User: The target is the XkdN-like protein from Bacillales.

Target sequence: MSKRLTVTDLLKEKEKYVMKDNVTEELYIERLDATITIQKPSRSLVLEAHGIEEEGGSDIFLIYNSVTEPNLKDAELQKAFDCKEPTDIVEKVFSPGEIVTIAQYGLSLAGYSDSVKRVKDLKN

Starting nanobody: EVQLVESGGGLVQAGESLRLSCAASGSTDNVKLSGWYRQPPGKQREGVAAIVFIDLELYAESVKGRFAISKANAKNTVYLQMNSLRPEDTAVYYCKVQIGPKSYWGQGTQVTVSS

Backbone model:
């Protein structure tokens, strides 16, 4: 049985109920034996990324703008990998299969905490 | 092999409605994103609305409350209901579907809204 959310609940556990600005997730990349951090992409970022016509470009753009660790925008990193365009770094660091999977998790994260249901629609 | 066919575009007056359809042929299992993009005259293509996975609906701020995206999975068709149309909605509207790493685009349908 769900409980009613009360003013007392909100005041008592403010940190629990305050909406967080940056939802993140850590992903383990087996080939690299390392973790990366992605942050929840905004809905406008998802729409922008998926307007890219180049094959694979949607996933690459999403990753470039959602991964916060490592910092893919680092200028020294960009030069070391000889990037002509900033997003080139994505394909230079990650394999094609990894790109698909990372982007999938990014899209899943974009929908985080959107579940709202009417009480009459719940199963008994 | 997936083909997308848009329909429902045309010339309408401001305040009127149009419904765009995008019918997909071929295998459409595991659709990642279905959406509508538009290119206004002299401008870059911009996102209008999308459904990510099953039910995450995204809208550009300029169309929220006026446009509604939906899909009929049994028909492999994505719809864009466009209400309260304005002259600035004039554009070529493109359907997009992403399945796995591959993206498919329709050829576009013209929507022209006169004042």
């Amino acid at each position: 049985m769900s409980k009613r959310l009360t003013v007392t609940d909100l005041l008592k556990e403010k940190e629990k109920y305050v909406m967080k600005d940056n939802v993140t997730e850590e992903l383990y990349i087996e080939r690299l034996d390392a973790t990366i951090t992605i942050q929840k992409p905004s809905r406008s970022l998802v729409l922008e990324a998926h307007g890219i016509e180049e094959e694979g470009g949607s996933d690459i753009f999403l990753i470039y703008n959602s991964v916060t660790e490592p910092n893919l925008k680092d200028a020294e990193l960009q030069k070391a990998f000889d990037c002509k365009e900033p997003t080139d770094i994505v394909e230079k660091v990650f394999s094609p299969g990894e790109i698909v999977t990372i982007a999938q998790y990014g899209l899943s994260l974009a929908g985080y905490s959107d579940s709202v249901k009417r009480v009459k629609d719940l199963k008994n | 092999e997936v083909q997308l066919v848009e329909s429902g575009g045309g010339l309408v007056q401001a305040g009127e409605s149009l419904r765009l359809s995008c019918a997909a042929s071929g295998s459409t299992d595991n659709v990642k994103l279905s959406g509508w993009y538009r290119q206004p005259p002299g401008k870059q293509r911009e996102g209008v609305a999308a459904i990510v996975f099953i039910d995450l609906e995204l809208y550009a701020e300029s169309v929220k409350g006026r446009f509604a995206i939906s899909k009929a999975n049994a028909k492999n068709t994505v719809y864009l209901q466009m209400n309260s149309l304005r002259p600035e909605d004039t554009a070529v509207y493109y359907c997009k579907v992403q399945i796995g790493p591959k993206s498919y685009w329709g050829q576009g349908t013209q929507v022209t809204v006169s004042s």

All structures and effects here are computed, not measured, and rest on a model's assessment of the predicted interface.

What does F53→Y in the binder's CDR2 do?

Expert: It is predicted to diminish binding sharply. Binder F53 rests against Q104, L107 and S108 on a target helix, and with tyrosine the nanobody cannot be placed reliably. The site may have no room for the added hydroxyl.

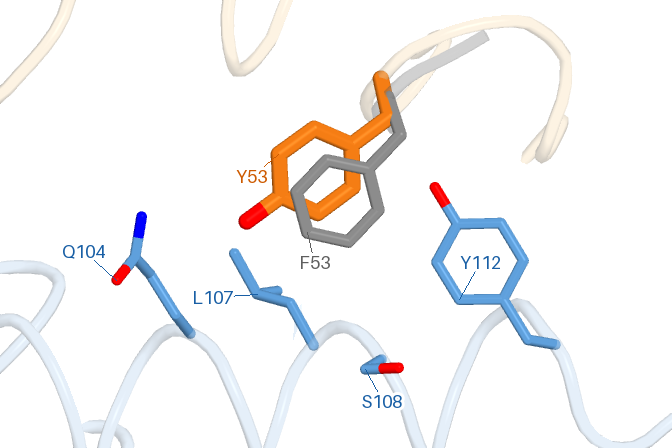
F53→Y near target Q104, L107, S108 and Y112, with the old side chain gray, the new one orange and target residues blue. These views use one predicted model apiece and draw its polar contacts as dashes; the text follows the consensus of the predictions, so the two can differ.

User: What about F53→T together with L33→M in CDR1?

Expert: This variant is also predicted to diminish binding greatly. It alters both the binder's L33 contact with target H50 and its F53 contact with the helix. No dependable complex emerges, and the two effects cannot be separated.

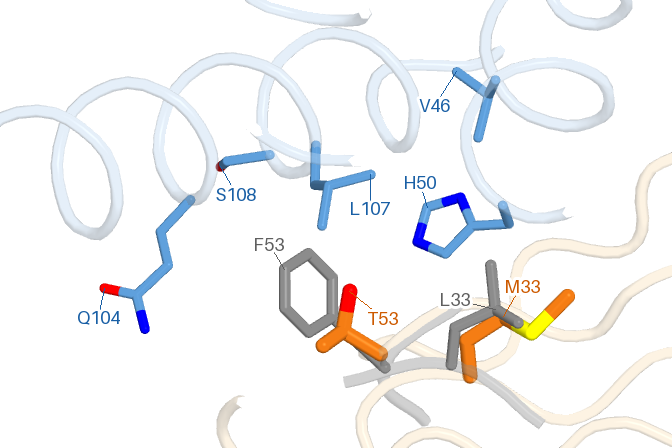
F53→T and L33→M beside target V46, H50, Q104, L107 and S108.

User: And I54→D in CDR2?

Expert: It is predicted to boost binding, so this variant becomes the incumbent, the design on which substitutions are now made. Neither side chain touches the target consistently, although binder P101 gains a contact with target V100. Aspartate may suit an exposed loop position better than isoleucine, but the contacts offer no direct explanation.

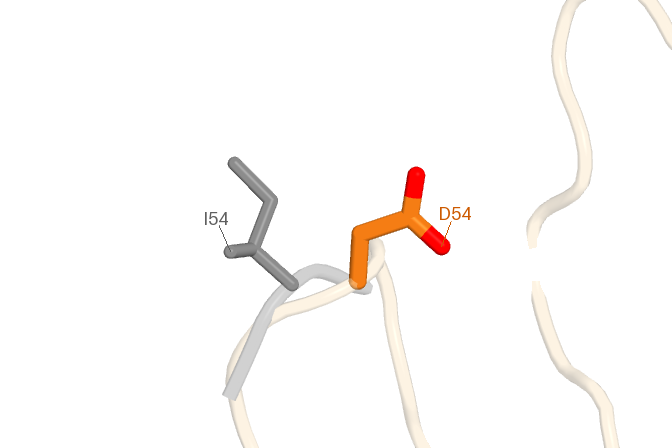
I54→D, with no target residue near enough to draw.

User: How does L58→V in CDR2 fare with S103→Q in CDR3?

Expert: Predicted binding is much diminished. In the incumbent, binder L58 lies against target R43 and V46, while binder S103 only grazes target E55 and S58. The variant has no trustworthy placement. Valine may be too short or glutamine too large, but neither is tested alone.

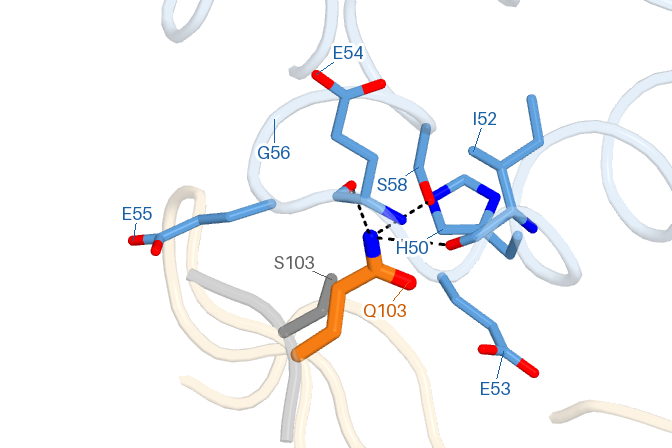
S103→Q near target H50, E53, E55 and S58.

User: What happens with F53→A?

Expert: The substitution is expected to diminish binding severely. Alanine keeps none of the ring's steady contacts with target Q104, L107 and S108, which suggests that a broad nonpolar surface here anchors the binder.

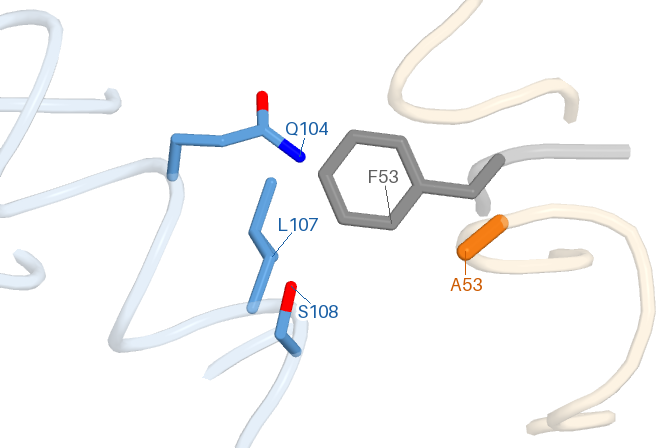
F53→A facing target Q104, L107 and S108.

User: And S103→Y?

Expert: Modelled binding is greatly diminished. The binder's serine sits at the edge of target E55 and S58, and tyrosine leaves the docking uncertain. A bulky ring probably crowds the target loop around E55.

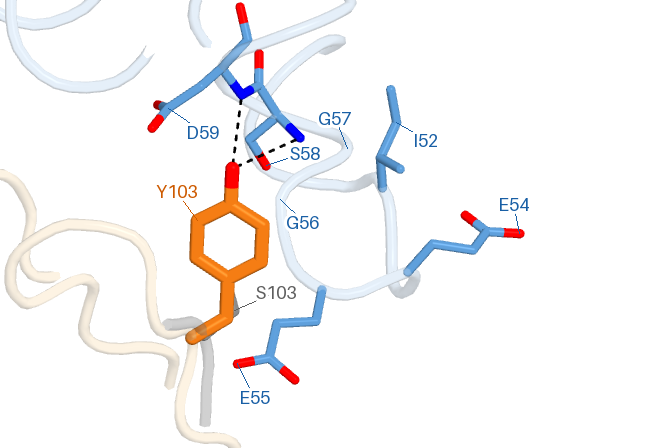
S103→Y beside target E54, E55, G56, G57 and S58.

User: What does L58→I do?

Expert: It is predicted to boost binding and joins I54→D in the incumbent. Isoleucine keeps the contacts with target R43 and V46 and also reaches L47, as leucine does in the starting design but not after I54→D. The two side chains are equal in size, so the position of the branch likely improves the fit against this helix.

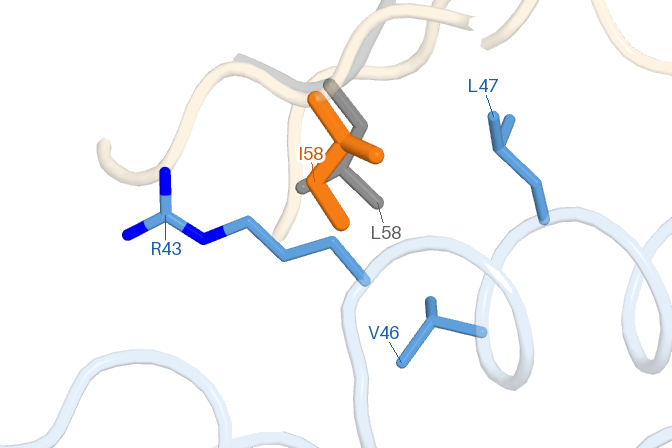
L58→I against target R43, V46 and L47.

User: How about K32→H in CDR1?

Expert: The prediction is for strongly diminished binding. Binder K32 forms a salt bridge with target D59 and leans on L107, whereas histidine loses the bridge and merely brushes target Q104 and L107. Binder F53 also loses target Q104, and binder Q98 loses its hydrogen bond to target H50. New contacts from binder L33 and K96 evidently do not compensate. Histidine, shorter and mostly neutral, seems a poor partner for the aspartate.

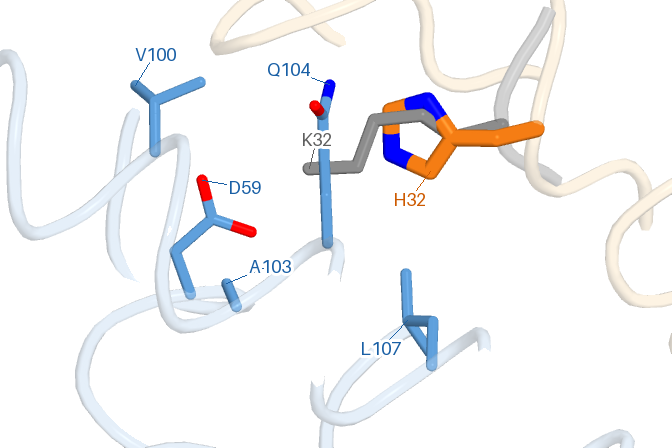
K32→H near target D59, V100, Q104 and L107.

User: And its neighbor, V31→T?

Expert: Predicted binding is essentially unchanged, so the incumbent stays. Neither residue has a lasting contact with the target, which may be why a polar group of similar shape is tolerated.

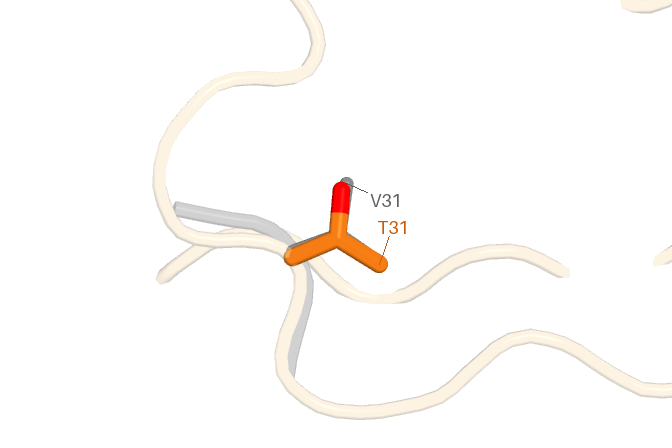
V31→T, with no target residue within drawing range.

User: What about P101→A in CDR3?

Expert: It makes little difference to modelled binding and is not kept. Proline sits against target V100, while alanine only skims target E55, G56, D59 and V100. The proline ring appears dispensable.

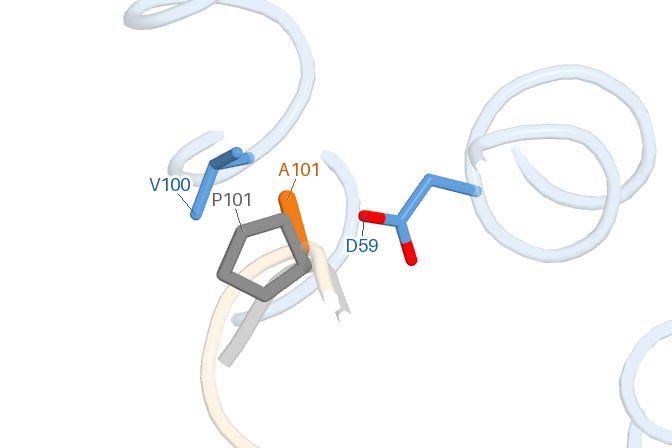
P101→A beside target D59 and V100.

User: And K102→F, in the same loop?

Expert: Computed binding holds about level, and the lysine stays. Both residues make only glancing contact with target E55, so the positive charge apparently contributes little despite the nearby acid.

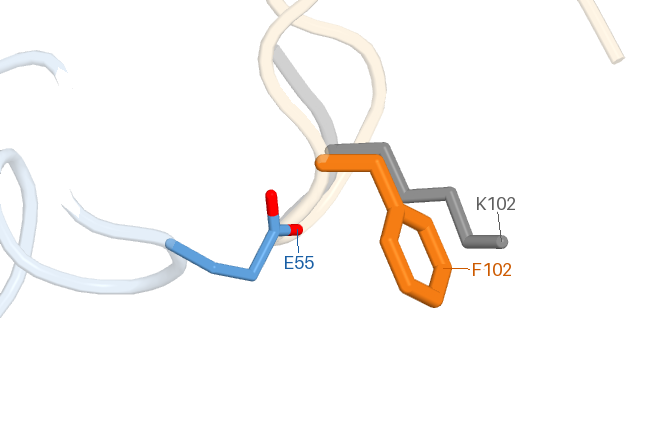
K102→F near target E55.

User: What does V52→R in CDR2 do?

Expert: It is predicted to diminish binding drastically. Binder V52 makes a hydrophobic contact with target L107, and arginine yields no reliable arrangement of the complex. A long, charged side chain probably cannot fit where the compact valine sits.

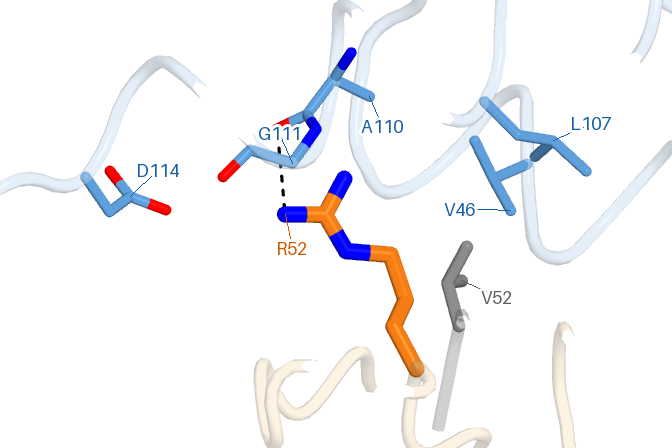
V52→R among target V46, L107, A110, G111 and D114.

User: How does L33→F combine with P101→R?

Expert: The pair leaves predicted binding about the same and is not carried forward. Binder F33 keeps the contact with target H50 and adds V46, while binder R101 lies on target V100 as proline does. Both positions seem permissive, although opposing effects could be cancelling.

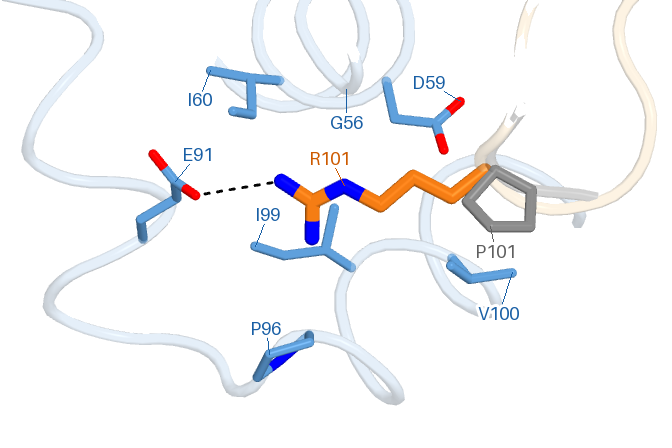
P101→R near target D59, I60, E91 and V100.

User: And F53→Y with I58→A?

Expert: Together they are expected to diminish binding heavily, and the nanobody's placement becomes uncertain. Alanine presumably cannot span target R43, V46 and L47 as isoleucine does. However, F53→Y is already damaging alone in the starting design, so the cost of alanine is unknown.

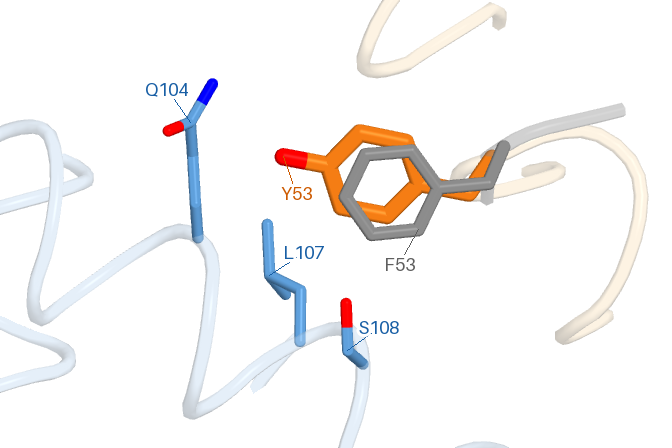
F53→Y beside target Q104, L107 and S108.

User: What about K32→R with L56→Y in CDR2?

Expert: This pair is predicted to boost binding, and both substitutions enter the incumbent. Binder R32 retains the salt bridge to target D59 and the contact with L107. It also lies against target Q104 and hydrogen-bonds to that residue and the V100 backbone.

Binder Y56 keeps leucine's contacts with target A110 and G111, reaches R43 and hydrogen-bonds to the L107 backbone. Elsewhere, the backbone of binder E57 gains a hydrogen bond to target R43, binder R45 settles against target E53, and binder K96 gains a hydrogen bond to target H50 as binder Q98 loses one. Both new side chains add polar bonds while preserving the old contacts, so either or both could explain the gain.

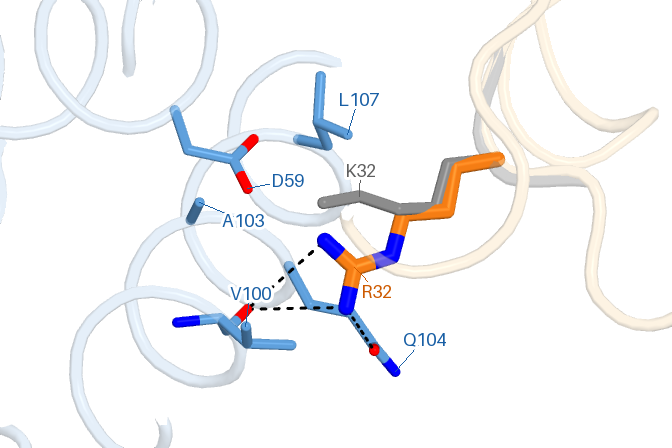
K32→R among target D59, V100, A103, Q104 and L107.

User: And L33→Y?

Expert: Expected binding barely moves, so leucine remains. Like phenylalanine, tyrosine contacts target V46 as well as H50, but the extra contact brings no evident benefit.

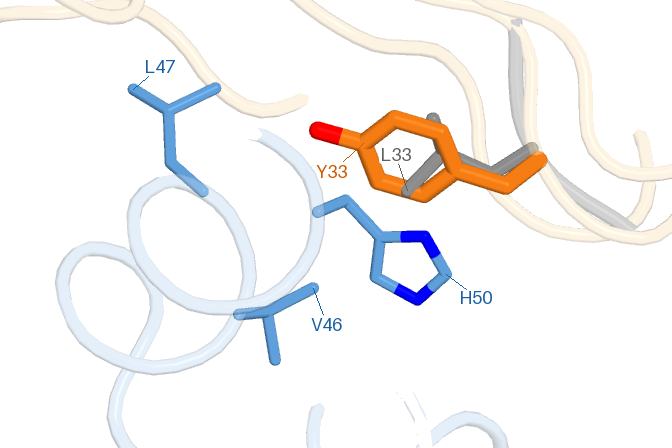
L33→Y near target V46, L47 and H50.

User: What happens with Y56→E?

Expert: It is predicted to diminish binding, and the incumbent keeps tyrosine. Glutamate touches only target G111, giving up R43, A110 and the hydrogen bond to the L107 backbone. The backbone hydrogen bonds from binder E57 and S103 also disappear, binder F53 loses target Q104, and binder K64 approaches the like-charged target R43. No salt bridge to that arginine forms, suggesting that this site favors a ring's reach and surface over a negative charge.

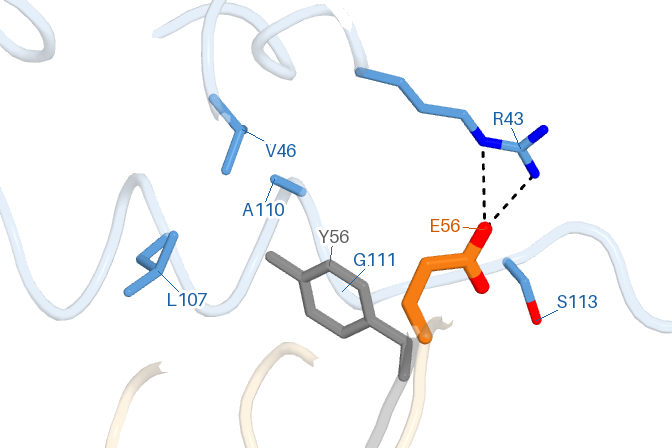
Y56→E beside target R43, L107, A110 and G111.

User: Which design is best overall, and what does this target want from a binder?

Expert: The best carries K32→R, I54→D, L56→Y and L58→I. Together they are predicted to boost binding greatly over the start, with a confidently modelled interface.

Final sequence: EVQLVESGGGLVQAGESLRLSCAASGSTDNVRLSGWYRQPPGKQREGVAAIVFDDYEIYAESVKGRFAISKANAKNTVYLQMNSLRPEDTAVYYCKVQIGPKSYWGQGTQVTVSS

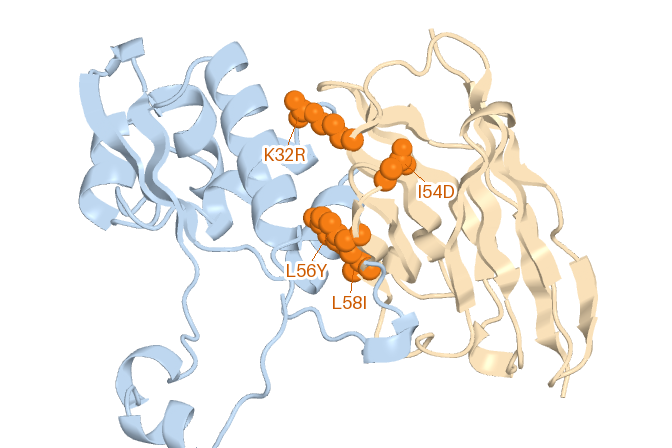
The final complex, with the target pale blue, the binder pale orange and side chains that differ from the start as orange spheres.

The predictions favor closely fitting nonpolar side chains on the target's helices: compact binder V52 on target L107, binder F53 across target Q104, L107 and S108, and binder I58 on target R43, V46 and L47. They also favor a long, positive side chain at binder position 32 to meet target D59, tyrosine at binder position 56 for both packing and hydrogen bonding, and aspartate over isoleucine at binder position 54.

Binder Y37, R45, K96, Q98 and W105 complete the modelled interface around target H50, G51, E53 and D59, though no variant tests them. Binder positions 31, 33, 101 and 102 accept some changes without predicted gain. The predictions argue against tyrosine or a small residue at binder position 53, arginine at 52, histidine at 32, glutamate at 56 and bulk at 103.